# A minibinder against a Bacillales DUF1033 protein, mutation by mutation

The surface this minibinder covered on its target, a DUF1033 domain-containing protein from Bacillales, combined a patch of aromatic side chains with several acidic residues and a lysine. Both the structures and the gains or losses in binding described here were computed, and none was checked by experiment.

Target sequence: MYTIIYMKADYEPWWKFEGWEAFIQTNETFETEEQFESALQTKLQHFRLTYDNEETKEGGFWAFWSEDESVFCEACDDDVQIYHGIIALKSEK

Starting binder, 63 residues: GNSMSKESKLALILAKIQKLLEEGDEDEMIRLIKEYPGFTVEDWKILRAMIKAEMKARKAAQQ

Co-folded model of the target and the binder:
């Protein structure tokens, strides 16, 4: 089974802090690697056209953002960036 | 816990990752931070702000 997760949070998807699942926007599953790779490529292309900034980490993580999409964090005394995260998972079950 | 203890904890973590920040080794920094017991998303947001201020100060000092 193959899975593509889109999440929206004030941290990148590779942090996966406790409770991160609450920020999932979409969760798509695929039976074959071909369907998964095609869907992943399409989603990444769309995000690259939508957002100016991107960072990736091994293990199937992408973070996309626009600098103007941030929120003030009083505890931080600063703005925090909003991230649009993509997670690609390959599950054997 | 109290706020003074939390701030002291984060300052110690920042000191431990200082060399990793200088070297640009973000992957090792993430791994070290995630291993720290009781570390929360709120701790990360505050630490991230501290790191941003530190990196800005270092960049200004490297002319």

Binder helix 2 laid Ile30, Ile33 and Lys34 against target Trp15, while its Glu26 and Asp27 paired with target Lys57. From helix 3, Val41 and Trp44 together covered target Tyr11, Trp15 and Phe17, and Lys45, Arg48 and Lys52 formed salt bridges with target Asp10, Glu12 and Asp78, respectively.

Each mutant was compared with its parent, the best design up to that point. All mutations were in the binder.

## 1. Ala49 to His

Changing Ala49 to His in helix 3 was predicted to be deleterious. Alanine had only grazed target Cys76 and Asp78, whereas histidine pressed against both, reached Val80 and hydrogen-bonded to Asp78. Binder Arg48 gained contacts with the aromatic patch, but binder Phe39 and Val41 lost theirs, suggesting that the larger residue shifted the fit. The parent was kept.

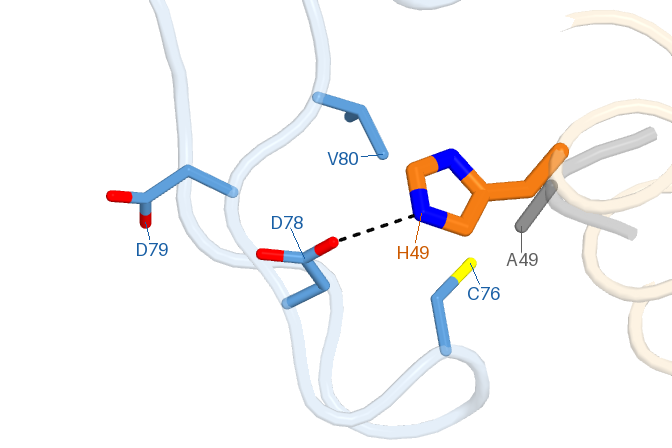
Ala49 to His near target Cys76, Asp78 and Val80, with the old binder overlaid on the new pose, the old side chain gray, the new one orange and target residues blue. In every panel, a dashed line is a polar contact in that particular model; some don't hold up in repeat predictions, and the text doesn't count them.

## 2. Asp27 to Ile, Lys34 to Glu, Trp44 to Phe, Lys52 to Asn

These four mutations were predicted to be strongly deleterious, and the binder could not be placed reliably. The original residues had supplied salt bridges to target Lys57 and Asp78, hydrogen bonds to the Trp14 and Trp15 backbone, and aromatic packing. Disturbing any of these could have contributed.

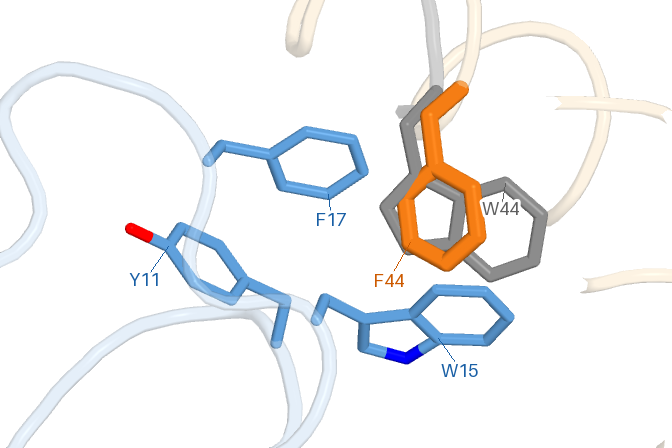
Trp44 to Phe beside target Tyr11, Trp15 and Phe17.

## 3. Val41 to Met

The prediction for Val41 to Met was neutral, so valine stayed. Methionine preserved the contacts with target Tyr11 and Phe17 and extended to Phe23. The cost of ordering a flexible side chain may have offset that extra reach.

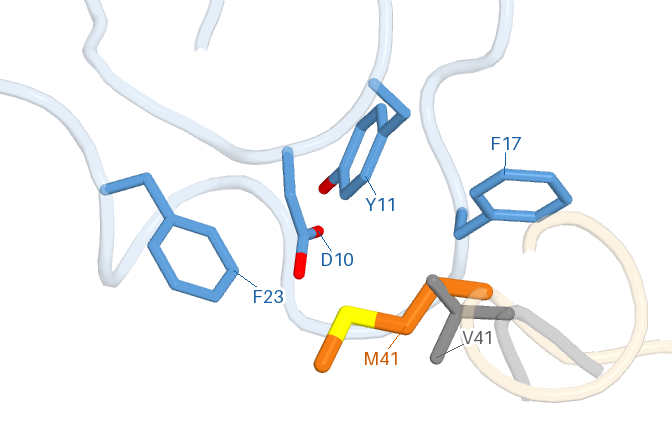
Val41 to Met with target Tyr11, Phe17 and Phe23.

## 4. Ile33 to Phe, Lys45 to Leu

This pair was predicted to be deleterious. Phe33 lay against target Phe17, where isoleucine had met Trp15. Leu45 touched target Asp10 and Val80 but could not form lysine's salt bridge. Binder Lys34 and Phe39 also lost packing on the aromatic patch, so either mutation might have been responsible.

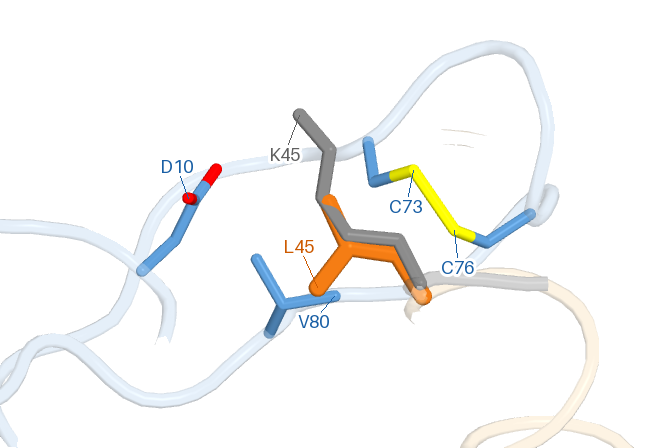
Lys45 to Leu near target Asp10, Cys76 and Val80.

## 5. Glu42 to Lys, Lys45 to Leu, Ile46 to Gln, Arg48 to Glu

Together, these helix 3 mutations had a strongly deleterious predicted effect and yielded no trustworthy complex. In the parent, Ile46 had rested on target Ala75, which Glu42 only brushed. Lys45 and Arg48 had paired with target Asp10 and Glu12, and removing one positive charge while reversing the other probably suited that acidic stretch poorly.

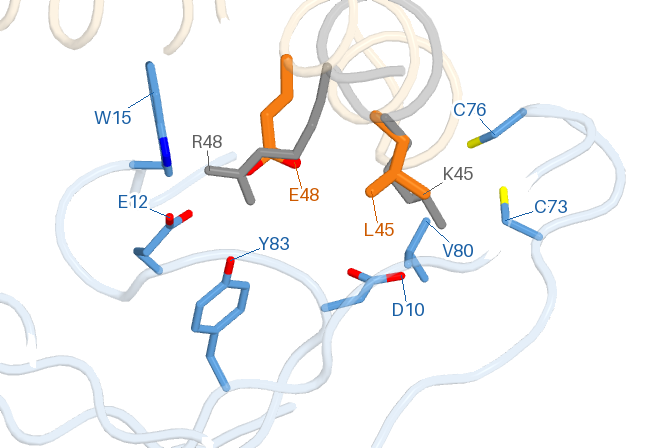
Lys45 to Leu and Arg48 to Glu with target Asp10, Glu12 and Tyr83.

## 6. Glu26 to Phe, Ile30 to Thr

Strongly deleterious was also the prediction for this helix 2 pair, whose binding position was uncertain. Glu26 had sat near the like charge of target Glu55, but had also paired with Lys57, which phenylalanine cannot do through a salt bridge. Threonine offered less nonpolar surface than isoleucine for target Trp15. The two effects could not be separated.

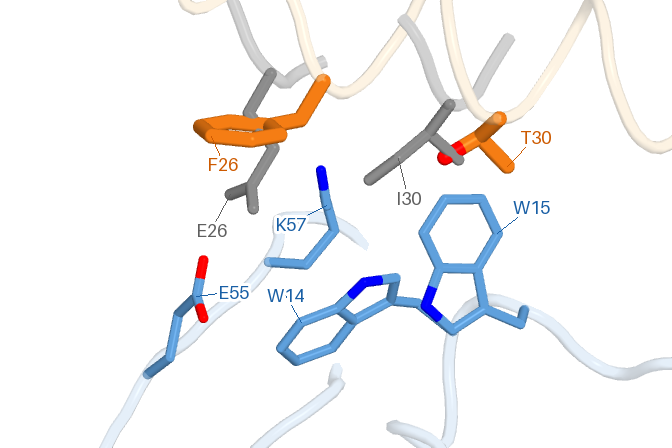
Glu26 to Phe and Ile30 to Thr near target Trp15, Glu55 and Lys57.

## 7. Lys45 to Arg

Lys45 to Arg was predicted to be beneficial, and this mutant became the parent. Both side chains lay against target Asp10 and formed a salt bridge with it, so the contacts alone did not explain the gain. Arginine's broad guanidinium group may have met the carboxylate with better geometry.

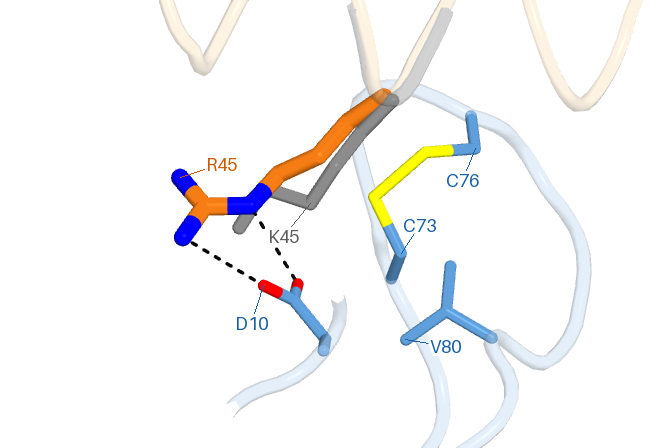
Lys45 to Arg with target Asp10, Cys73 and Cys76.

## 8. Ile30 to Tyr, Trp44 to Phe

The double mutant was predicted to be strongly deleterious. Ile30 had touched target Trp15 and Lys57; tyrosine lay against Trp14 and Trp15 and hydrogen-bonded to the Trp14 backbone. Phe44 kept tryptophan's partners, target Trp15 and Phe17, with a smaller ring. Elsewhere in the binder, Glu26 lost its salt bridge, Lys34 its bond to target Trp14, and Phe39 its contact with target Phe17. This result alone could not assign blame.

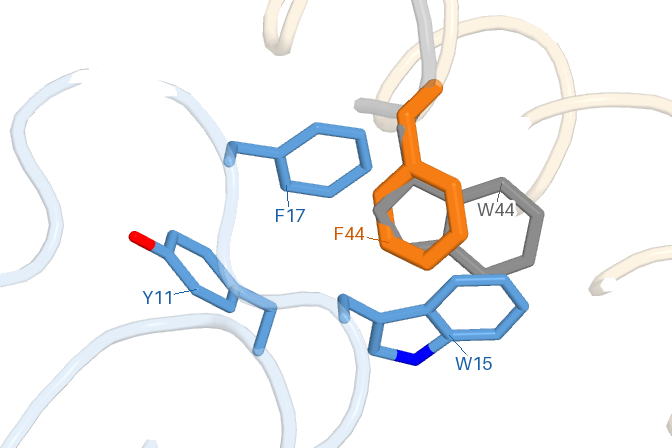
Trp44 to Phe among target Tyr11, Trp15 and Phe17.

## 9. Ile30 to Val, Arg48 to Met

A strongly deleterious effect was predicted here, with no dependable model of the complex. Valine shortened a side chain that had met target Trp15 and Lys57, and methionine removed the charge that had paired with target Glu12. Two separate parts of the interface may thus have suffered at once.

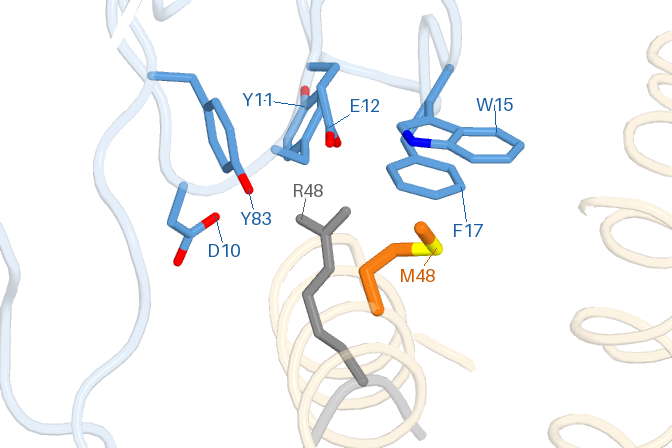
Arg48 to Met near target Asp10, Glu12 and Tyr83.

## 10. Asn2 to Pro, Trp44 to Phe

This combination was predicted to be deleterious. Position 2, in the N-terminal loop, had no lasting target contact in either form. Phe44 still met target Trp15 and Phe17 and added Tyr11, and binder Glu42 gained target Ala75. However, binder Asp27 and Lys34 lost their respective links to target Lys57 and the Trp14 backbone, perhaps because helix 2 sat less well.

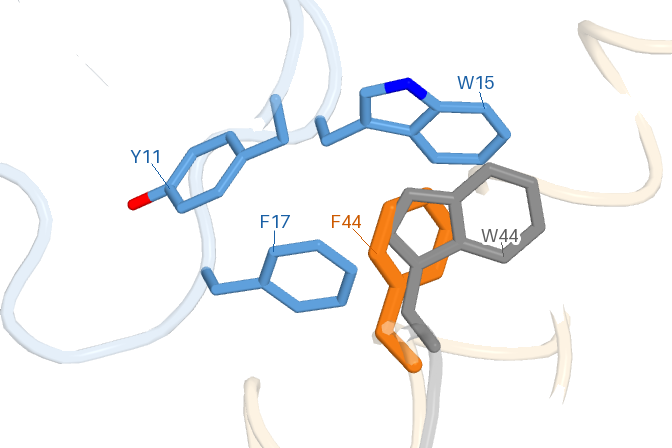
Trp44 to Phe with target Tyr11, Trp15 and Phe17.

## 11. Ile30 to Tyr, Tyr36 to Gln, Val41 to Leu, Ala57 to Arg

The set was predicted to be beneficial, and all four mutations were carried forward. Tyr30 retained isoleucine's contacts with target Trp15 and Lys57, adding packing and a backbone hydrogen bond at Trp14. Leu41 reached target Phe23 as well as Tyr11 and Phe17. Binder positions 36 and 57 made no persistent contact before or after.

Binder Arg48 gained a salt bridge and a backbone hydrogen bond with target Asp10, and Arg45 shifted its packing from target Asp10 to Cys76. Binder Glu26 lost its salt bridge, and Lys34 its bond to target Trp14. Fuller coverage of the aromatic patch plausibly helped, though no single mutation could be credited.

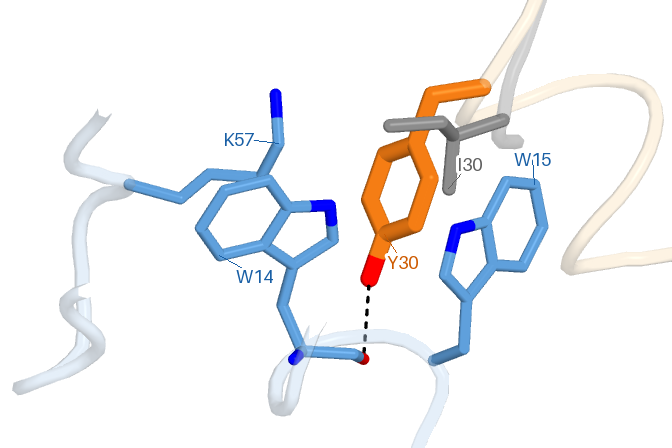
Ile30 to Tyr beside target Trp14, Trp15 and Lys57.

## 12. Lys34 to Thr, Arg48 to Ala

Shortening these two side chains was predicted to be strongly deleterious and left the binder's placement unresolved. Lys34 had hydrogen-bonded to the target Trp15 backbone, while Arg48 had engaged target Asp10 and Val80. The replacements probably lacked the reach and charge for those roles.

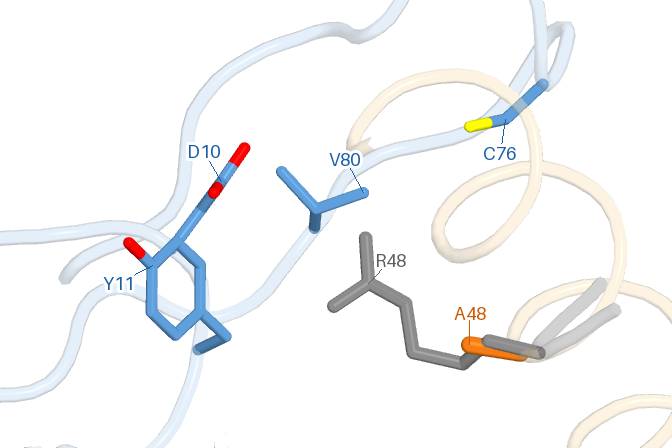
Arg48 to Ala near target Asp10, Tyr11 and Val80.

## 13. Glu26 to Asn, Asp27 to Glu, Tyr30 to Asp, Lys34 to Leu

For this reworking of helix 2, the prediction was strongly deleterious. Asn26 made no steady contact, and Glu27 only skimmed target Lys57. Asp30 took over that salt bridge, but sat near the like charge of target Glu55 and gave up tyrosine's hold on Trp14. Leu34 touched target Trp15 without lysine's hydrogen bond. Relocating the salt bridge apparently did not make up for these losses.

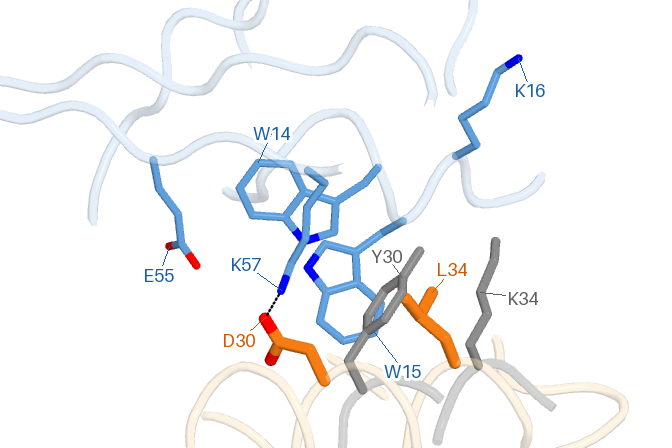
Tyr30 to Asp and Lys34 to Leu with target Trp14, Trp15, Glu55 and Lys57.

## 14. Lys34 to Val, Trp44 to Met

These mutations were predicted to be strongly deleterious, and no convincing bound arrangement emerged. Both original residues had engaged target Trp15, lysine through a backbone hydrogen bond and tryptophan through packing that extended to Phe17. Valine's side chain cannot donate that bond and methionine has no flat ring, so both may have mattered.

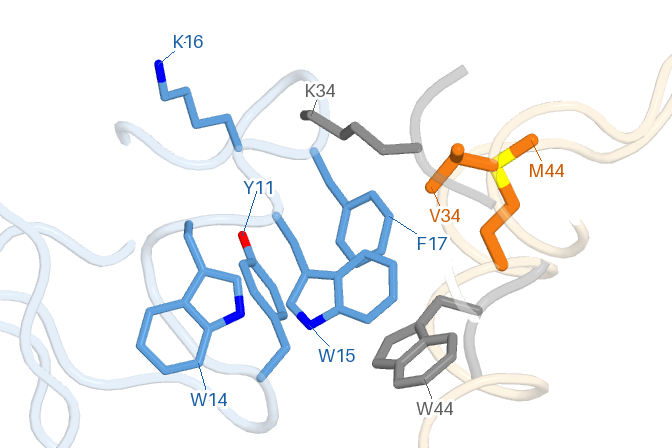
Lys34 to Val and Trp44 to Met near target Trp14, Trp15 and Phe17.

## 15. Trp44 to Phe

On its own, Trp44 to Phe was predicted to be strongly deleterious. Phenylalanine kept target Trp15 and Phe17 and added Tyr11, yet binder Arg48 left target Asp10 and Val80 for a salt bridge with Glu12. The larger indole may fill this site better and help position its neighbors. With the mutation isolated, it became a likely contributor in mutants 2, 8 and 10, and it showed that touching more residues need not mean a better fit.

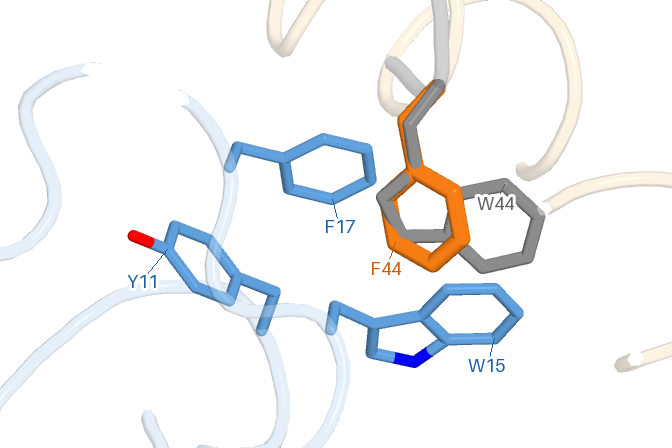
Trp44 to Phe alongside target Tyr11, Trp15 and Phe17.

## 16. Asn2 to Pro, Leu20 to Ala

A beneficial effect was predicted for this pair, making it the new parent. Neither position 2 in the loop nor position 20 in helix 1 held a steady target contact, before or after. The contacts therefore offered no explanation, although an effect on the binder's own conformation was possible.

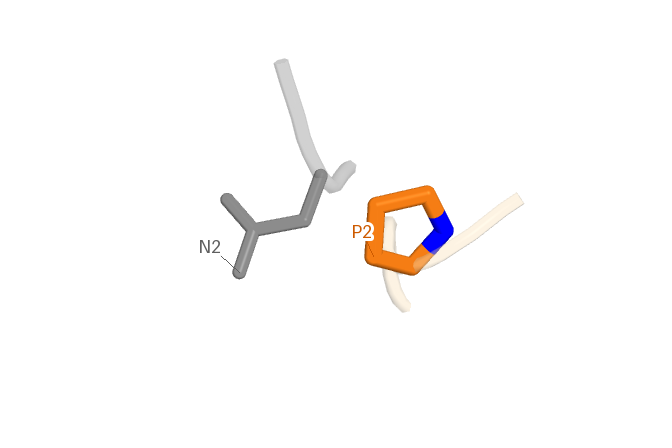
Asn2 to Pro, with the old binder overlaid on the new pose and no target residue close enough to draw.

## 17. Tyr30 to Arg, Thr40 to Met, Trp44 to Ile, Arg45 to Leu

This mutant was predicted to be strongly deleterious and could not be positioned with confidence. Thr40 had made only glancing contact with target Phe17. Tyr30 and Trp44, however, had covered much of the aromatic patch, and Arg45 had paired with target Asp10 while resting on Cys73 and Cys76. Losing both rings and the charge probably removed too much support.

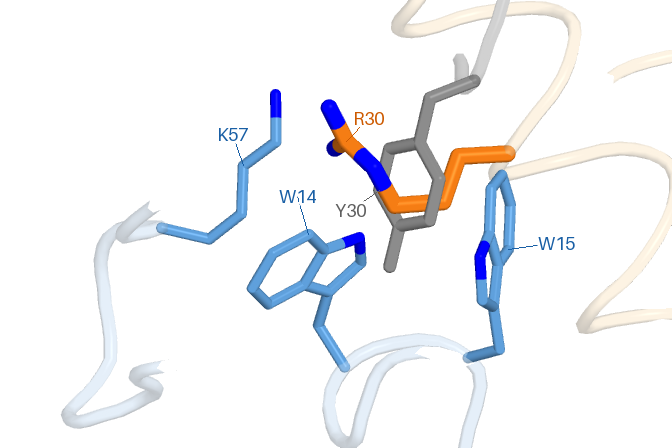
Tyr30 to Arg with target Trp14, Trp15 and Lys57.

## 18. Leu41 to Tyr

Leu41 to Tyr was predicted to be deleterious, so leucine remained. Tyrosine kept target Tyr11 and Phe17 but exchanged Phe23 for packing and a hydrogen bond with Asp10. Binder Arg45 lost its salt bridge to that same aspartate, suggesting that the new hydroxyl competed with a more useful interaction.

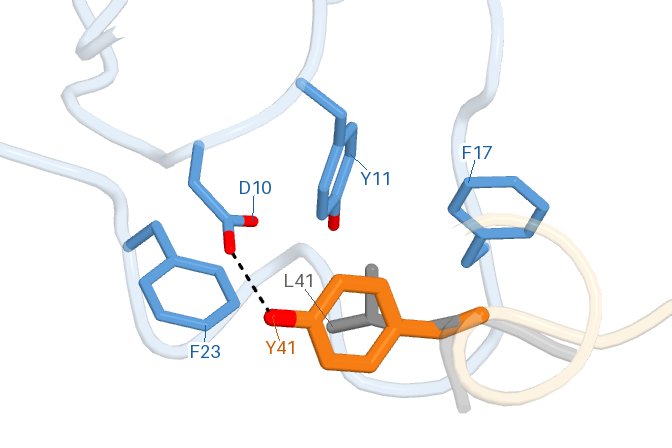
Leu41 to Tyr near target Asp10, Tyr11, Phe17 and Phe23.

## The final design and what this target wants

Mutant 16 was the best overall, with a confidently modelled interface and a large predicted improvement over the start. It carried Asn2 to Pro, Leu20 to Ala, Ile30 to Tyr, Tyr36 to Gln, Val41 to Leu, Lys45 to Arg and Ala57 to Arg.

Final binder: GPSMSKESKLALILAKIQKALEEGDEDEMYRLIKEQPGFTLEDWRILRAMIKAEMKRRKAAQQ

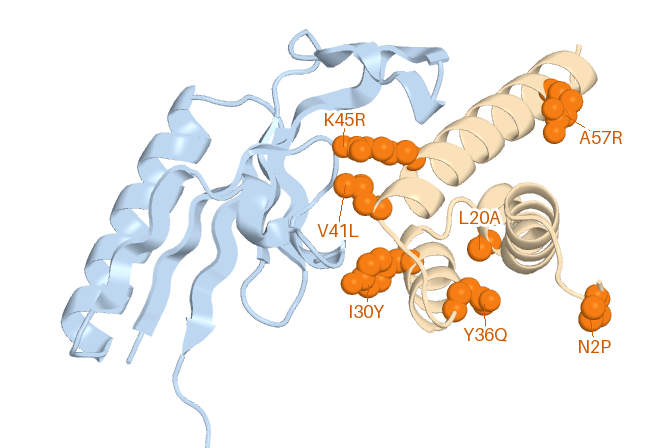
The final complex, with the target pale blue, the binder pale orange and side chains that differ from the start as orange spheres.

The predictions favored broad nonpolar coverage of the target's aromatic patch. The clearest preference was for binder Trp44 against target Trp15 and Phe17, where even phenylalanine fell short. Binder Ile33 and Phe39 shared that patch, while Tyr30 and Leu41 extended the packing to target Trp14 and Phe23, although those two were adopted only as part of a group.

Around this core, the predictions favored complementary charges: binder Arg45 and Arg48 at target Asp10, Lys52 at target Asp78, and Asp27 at target Lys57. Binder Lys34 added a hydrogen bond to the target Trp15 backbone. Arginine's advantage over lysine at position 45 was isolated. Every mutant replacing Lys34 or Arg48 fared much worse, but each also carried other mutations.

The predictions argued against shrinking binder Trp44, stripping positive charge from the binding face of helix 3, or placing histidine at 49 or tyrosine at 41, where a new hydrogen bond came at the expense of existing contacts.